# Reading the interface between a minibinder and a HicB-like antitoxin

The starting design is an 80-residue minibinder set against a HicB-like antitoxin domain-containing protein from Gammaproteobacteria. Every structure and binding outcome here is a computer prediction, not a laboratory measurement.

Target sequence: MLYPVAIETGDAEYAYSVVFPDLPGCFSAGDTLEEALANAREAVEFYLEDLAEHEQVPPSAGSLSDWQKDEAYQGWAWAVIDIDLEPYLGGAVKKNVTLPKLLLKKIDNLVKQHPAYKDRSHFLQTAAFREIAQVKQQHPKTKDE

Starting design: PSKEDIEKLAEIMIELAKIYEKAEKEGDEETMEEVNEIVEKLSPIIKEYFDEFYEALKIKTGKNGHIKHRVFLLIPRYLQ

Predicted starting complex, target first:
């Protein structure tokens, strides 16, 4: 999963700070940009371990271009951190599912055309993860508005 | 809570992060658990006044990005 990170650049008075817009409560900091990004990887790994320990599925990443338009991060720098989510999903199990023939054919064609999808199982896992995150986003429990 | 109260809270969190880091290096799991219990009790205030806390922490840590990072590692599950 490619998570966008917003970076409040440091100066003579303040350290670098890193925010994961898709991961509420996941923050990092460092004395240099390189340290802040290394620390951000540690922070997200700890965050995801805690979610897994409480049987919570990781949030899906939003688009970098959408987050860059958010006024909260105006003037901030941006990076992307690639995290393998599989360790935090509880391990793979084999299950039989029934899907329409045309849908399977379209999935298989997409997997063949797009190297980002390892196989059919990886496509289905990615799609399910995004749908779970979308349903939760439409029904936020603690959103202040 | 006042601005001064939130600033004191940021100072307390910095000291707890230092204690936790030392305990972690020494393998002192009892101290680490005690710090986590204290952080859990402080977490409702940190969550409710997070923007004020974030700014106070930024000021109190200044150039010390390491300690700021260590504070953030203690509190993520309490900010959700």
């Amino acid at each position: 999963m490619l998570y966008p990170v917003a970076i409040e650049t440091g100066d003579a008075e303040y350290a670098y700070s890193v925010v994961f817009p898709d991961l509420p409560g996941c923050f990092s900091a460092g004395d240099t940009l390189e340290e802040a990004l290394a620390n951000a990887r540690e922070a997200v790994e700890f965050y995801l371990e805690d979610l897994a320990e409480h049987e919570q599925v990781p949030p899906s990443a939003g688009s970098l271009s959408d987050w860059q338009k958010d006024e909260a991060y105006q003037g901030w720098a941006w990076a992307v951190i690639d995290i393998d989510l599989e360790p935090y999903l509880g391990g793979a199990v084999k299950k039989n599912v029934t899907l329409p023939k045309l849908l399977l054919k379209k999935i298989d064609n997409l997997v063949k055309q797009h190297p980002a999808y390892k196989d059919r199982s990886h496509f289905l896992q990615t799609a399910a993860f995004r749908e779970i995150a979308q349903v939760k986003q439409q029904h936020p429990k603690t959103k202040d508005e | 809570p006042s601005k001064e109260d939130i600033e004191k809270l940021a100072e307390i969190m910095i000291e707890l992060a230092k204690i936790y880091e030392k305990a972690e290096k020494e393998g002192d799991e009892e101290t680490m658990e005690e710090v986590n219990e204290i952080v859990e009790k402080l977490s409702p205030i940190i969550k409710e006044y997070f923007d004020e806390f974030y700014e106070a922490l930024k000021i109190k840590t200044g150039k010390n990005g390491h300690i700021k990072h260590r504070v953030f590692l203690l509190i993520p599950r309490y900010l959700q």

The binder's fourth helix lies across the target's strand residues F27 to A29 and reaches the target helix carrying N39, E42, A43 and F46. Its third helix touches the target's F27, E8 and Y14, and the loop between the two runs alongside the target's A12 to A15. Each round tests a mutation on the baseline, the best design so far.

## Round 1: G65L

The binder's G65, in helix 4, makes a backbone hydrogen bond to the target's D31. How would you rate G65L as a modification?

Very harmful, by prediction. The variant has no reliable placement on the target, so its contacts cannot be read. Leucine may need room that glycine does not.

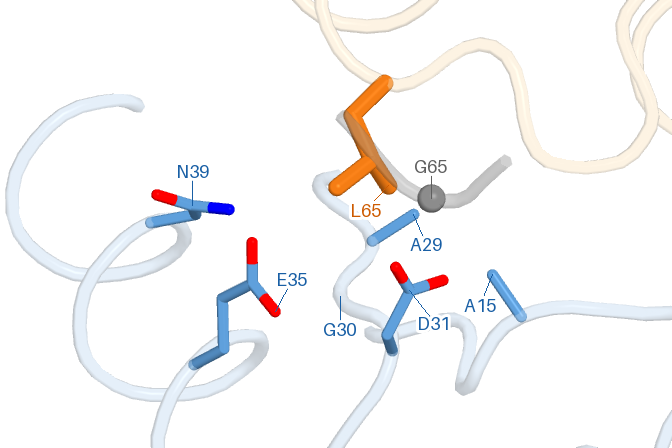
G65L near the target's A29, G30 and D31, with the old side chain gray, the new one orange and target residues blue. Only one of the repeated predictions is pictured each time, with dashes for its possible hydrogen bonds; the text follows the consensus of the predictions, so the two can differ.

## Round 2: F72K

F72, in the binder's helix 4, rests on the target's F27 and S28. Would F72K be a step backward?

Yes, predicted binding worsens sharply, and no dependable pose emerges. A flexible, charged lysine is probably a poor substitute for a flat ring against the target's phenylalanine.

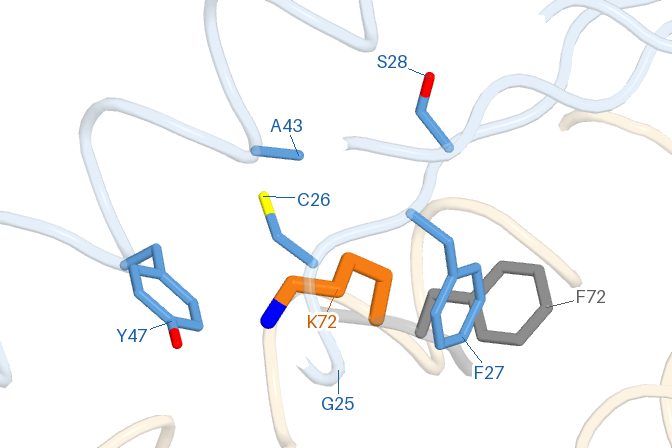
F72K beside the target's F27 and S28.

## Round 3: L73I

The binder's L73 leans from helix 4 onto the target's A43 and F46. What is your best estimate: does L73I strengthen, weaken or preserve binding?

It weakens it greatly, by this estimate, leaving the docking uncertain. Isoleucine is just as hydrophobic but branches nearer the backbone, so shape may matter here as much as greasiness.

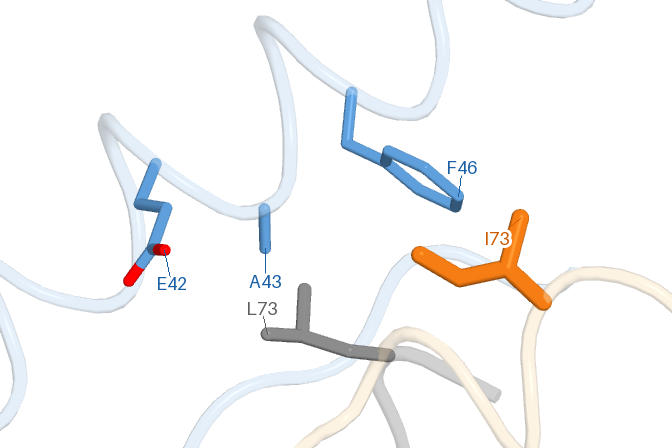
L73I, laid onto the earlier design's pose, with the target's E42, A43 and F46.

## Round 4: K63Y

K63, in the binder's loop, lies along the target's A12, E13 and Y14 and forms a backbone-to-backbone hydrogen bond with E13. True or false: K63Y would boost affinity.

False; predicted affinity goes down. Tyrosine only grazes the target's E13, Y14, A15 and D31, and the backbone bond is gone. Slender, positive lysine probably suits this acidic loop better than a bulky ring.

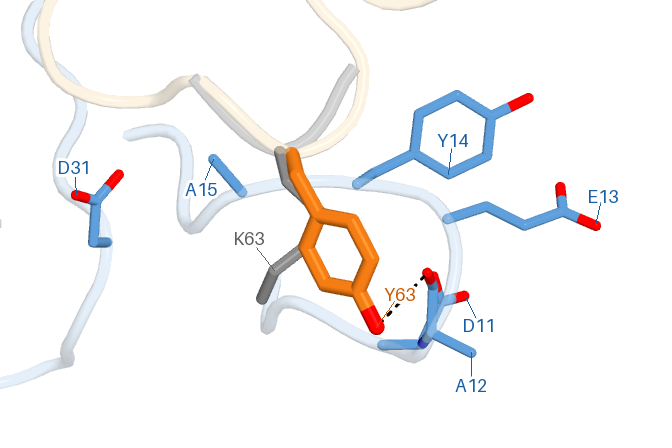
K63Y along the target's loop from D11 to A15.

## Round 5: K68E

K68, on the binder's helix 4, hydrogen bonds to the target's S17 and sits against A29. Rate K68E as a change to binding.

Neutral, the prediction suggests, so it is not kept. Glutamate still touches the target's A29 but loses S17, which now bonds to the binder's K58. The binder's L73 also meets the target's E42, and its R77 makes a backbone hydrogen bond to the target's D50. These gains may offset the loss.

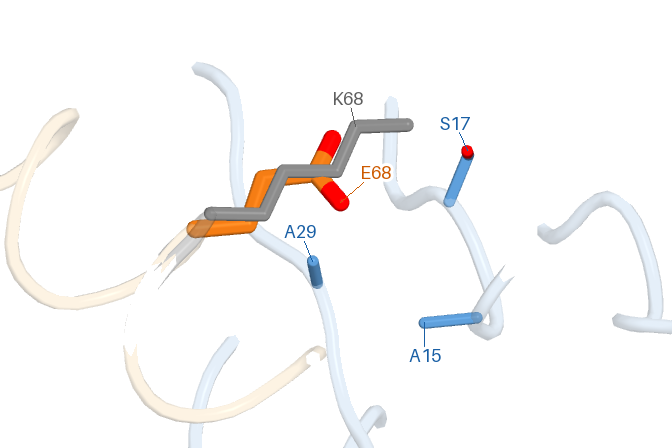
K68E near the target's S17 and A29.

## Round 6: G65F

The baseline still has G65, with its backbone bond to the target's D31. Would G65F set the binder back?

Yes, modelled binding falls steeply, with no trustworthy pose. As with leucine, the side chain may crowd the spot where helix 4 approaches the target.

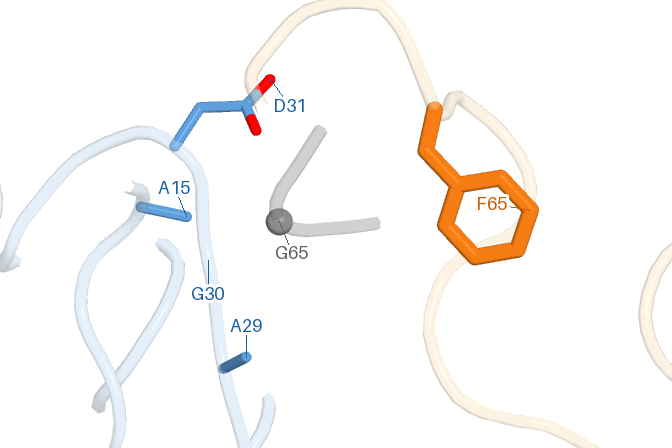
G65F, laid onto the earlier design's pose, near the target's A29, G30 and D31.

## Round 7: H69Q

The binder's H69, in helix 4, hydrogen bonds to the target's S28 and E42 and touches A29 and N39. Would you expect H69Q to strengthen, weaken or preserve binding?

It is expected to weaken it. Glutamine contacts the target's S28, A29 and N39 and bonds to the A29 backbone, but both original hydrogen bonds vanish. The binder's F72 gains the target's A29, while its Y54 loses F27, its L73 loses F46, and its E55 nears the like-charged E8. Histidine's ring probably bridges strand and helix in a way glutamine cannot copy.

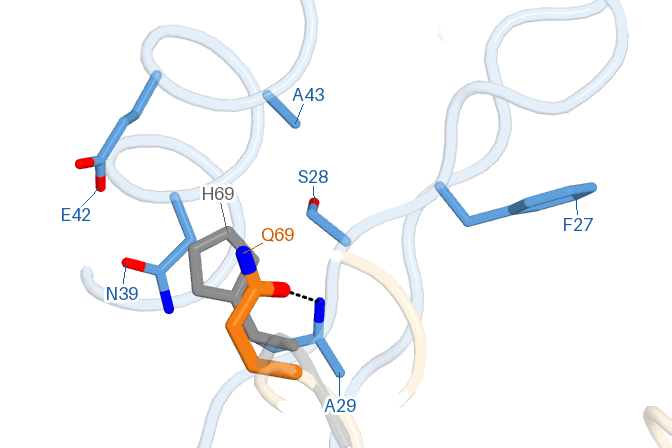
H69Q among the target's S28, A29, N39 and E42.

## Round 8: P76S

P76, in the binder's helix 4, has no lasting contact with the target. True or false: P76S would raise affinity.

True, computed affinity goes up, and P76S joins the baseline. Serine merely brushes the target's G25 and F46, but the binder's Q80 gains a hydrogen bond to the target's D50. Proline disrupts helical hydrogen bonding, so removing it may let the helix end settle against the target.

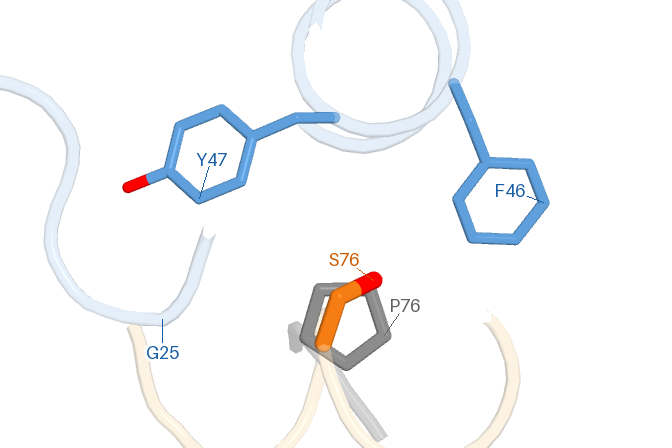
P76S near the target's G25, F46 and Y47.

## Round 9: I59E

I59, in the binder's helix 3, only skims the target's Y14. How does I59E rate?

Most likely neutral for predicted binding, and the baseline stands. Glutamate lies against the target's Y14 and hydrogen bonds to it. A bond at the interface's edge may gain little over bonding to water.

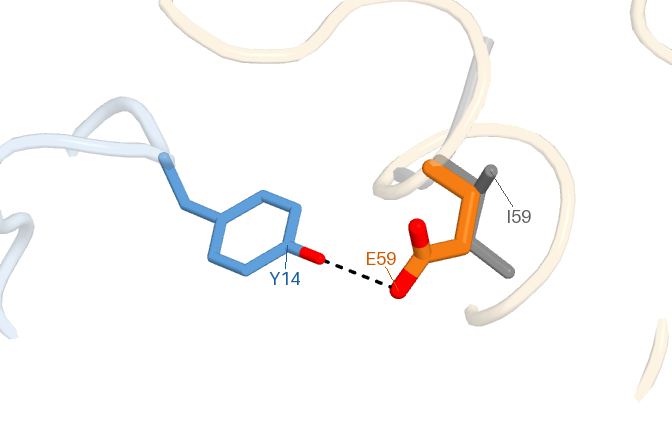
I59E beside the target's Y14.

## Round 10: L79F

L79, late in the binder's helix 4, sits on the target's G25 and F27. Is L79F a step backward?

Yes, binding is predicted to worsen. Phenylalanine keeps the target's G25 but loses F27, while the binder's Y54 gains a hydrogen bond to the target's E8. The larger ring may fit awkwardly here.

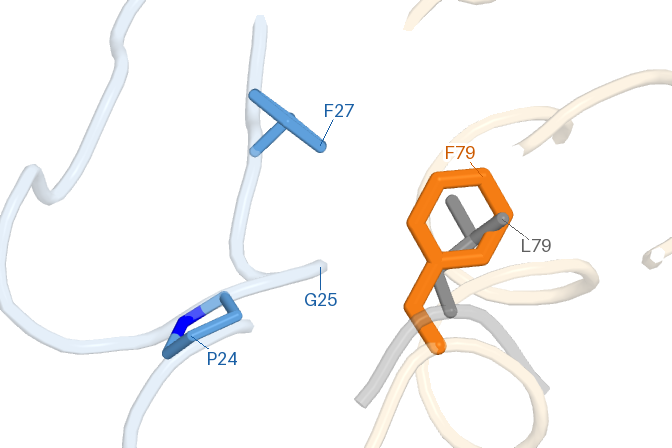
L79F with the target's P24, G25 and F27.

## Round 11: L79V

The binder's L79 remains in place against the target's G25 and F27. By your estimate, does L79V strengthen, weaken or preserve binding?

It preserves it, by this estimate, and leucine stays. Valine loses the target's F27 and scarcely reaches G25. Since both replacements give up F27, phenylalanine's cost more likely comes from its bulk than from that lost contact.

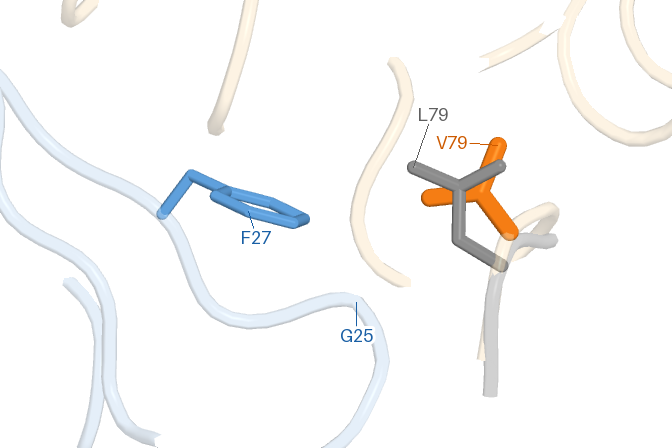
L79V near the target's G25 and F27.

## Round 12: S76F

The binder's S76 makes only glancing contact with the target's G25 and F46. True or false: S76F would boost affinity.

True, modelled affinity rises, and S76F is carried forward. The ring nestles against the target's F46, Y47 and D50. It probably covers an aromatic patch that serine is too small to reach.

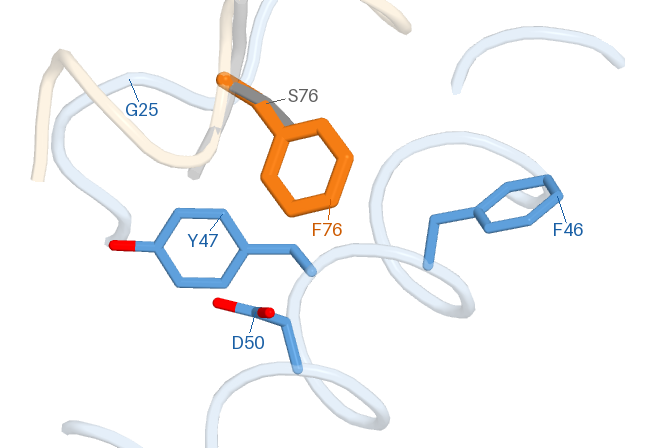
S76F against the target's F46, Y47 and D50.

## Round 13: G62N

G62, in the binder's loop, pairs its backbone with that of the target's A15. Rate G62N as a modification.

Harmful, according to the prediction. The A15 bond survives and the binder's Y54 gains one to the target's E8, but the binder's K63 loses its backbone bond to the target's E13. Glycine may allow a loop shape that satisfies both backbone pairings.

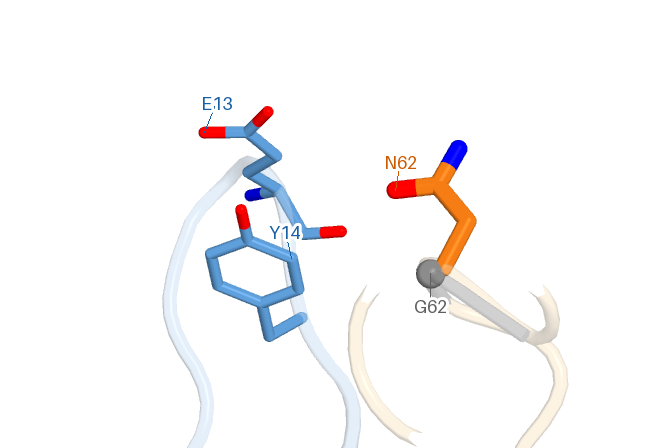
G62N near the target's E13 and Y14.

## Round 14: G65D

The binder's G65 still bonds through its backbone to the target's D31. Would G65D be a step backward?

Yes, a large one in predicted binding, with no convincing placement. Aspartate could repel the target's D31, but uncharged leucine and phenylalanine fare badly too. The shared explanation is probably a lack of room, or a backbone shape that needs glycine.

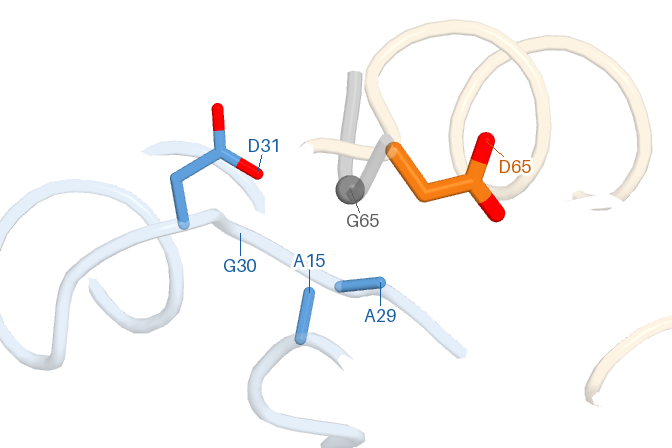
G65D near the target's A29, G30 and D31.

## Round 15: F50S

The binder's F50, in helix 3, presses on the target's F27. What is your estimate for F50S: stronger, weaker or unchanged binding?

Weaker, as computed. Serine makes no sustained contact, and the binder's L79 also loses the target's F27. The ring at position 50 seems to help hold a hydrophobic cluster together around that residue.

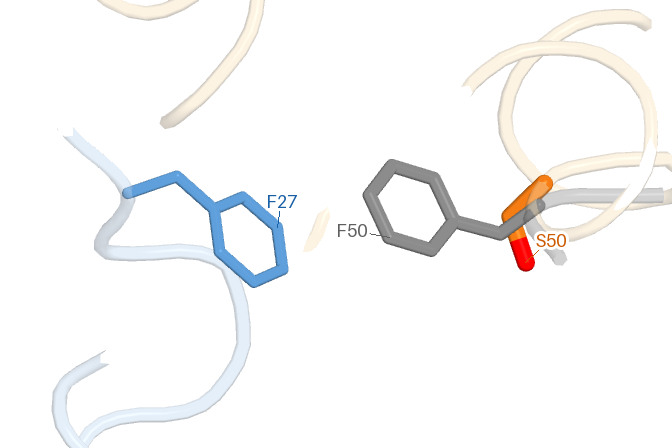
F50S beside the target's F27.

## Round 16: F72T

The binder's F72 still covers the target's F27 and S28. True or false: F72T would improve affinity.

False; predicted affinity drops sharply. Threonine touches the target's F27 and hydrogen bonds to its backbone, and the binder's I75 also reaches F27, but the S28 contact is lost. Like lysine, threonine lacks the broad, flat face this site appears to need.

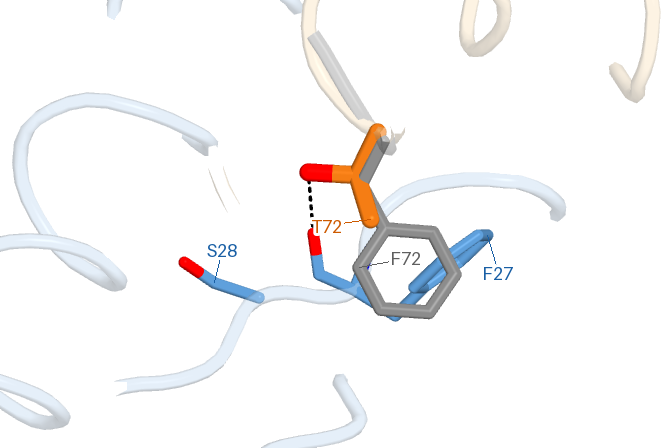
F72T with the target's F27 and S28.

## Round 17: F72Y

The baseline retains F72 on the target's F27 and S28. How would you rate F72Y?

Neutral, as far as the prediction goes, so phenylalanine stays. Tyrosine keeps both contacts, and the binder's Y54 gains a hydrogen bond to the target's E8. Alongside lysine and threonine, this suggests that the ring is what matters and an added hydroxyl is tolerated.

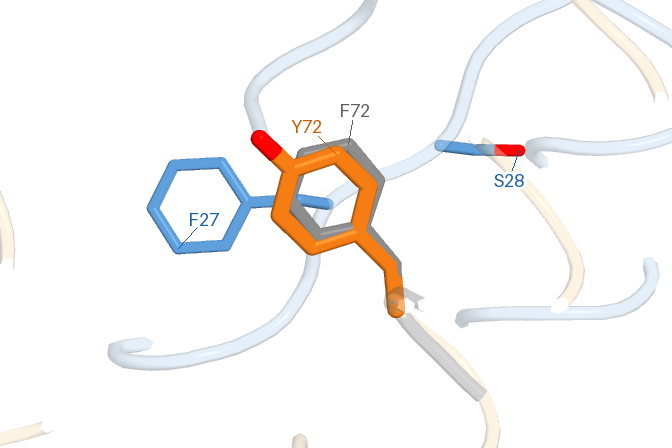
F72Y against the target's F27 and S28.

## The resulting design

The best design overall differs from the start only by P76F, reached through serine. Its predicted binding is far better, and its interface is modelled with confidence.

Final sequence: PSKEDIEKLAEIMIELAKIYEKAEKEGDEETMEEVNEIVEKLSPIIKEYFDEFYEALKIKTGKNGHIKHRVFLLIFRYLQ

The end of helix 4 now engages the target's helix. The binder's F76 lies on the target's F46, Y47 and D50, its R77 forms a salt bridge with D50, and its Q80 touches Y47 and hydrogen bonds to D50.

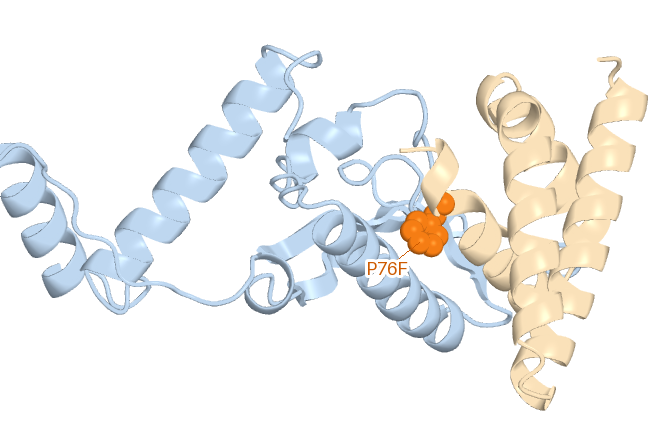
The whole final complex, with the target pale blue, the binder pale orange and the side chain that differs from the start as orange spheres.

## What this target wants from a binder

The predictions favor hydrophobic cover over two patches. The target's F27 calls for an aromatic ring at binder position 72, either phenylalanine or tyrosine, supported by the binder's F50. The target's A43, F46 and Y47 are best served by leucine at binder position 73 and phenylalanine at 76.

Around these patches, the predictions favor histidine at binder position 69 to link the target's S28 and E42. Glycines at 62 and 65 and lysine at 63 preserve the backbone bonds to the target's loops. Binder positions 59 and 68 tolerate glutamate and 79 tolerates valine, without a predicted gain.

The choices they disfavor are side chains at binder positions 62 and 65, rings at 63 and 79, isoleucine at 73, proline at 76, and polar replacements for the rings at 50 and 72. A new hydrogen bond is not in itself a sign of better predicted binding.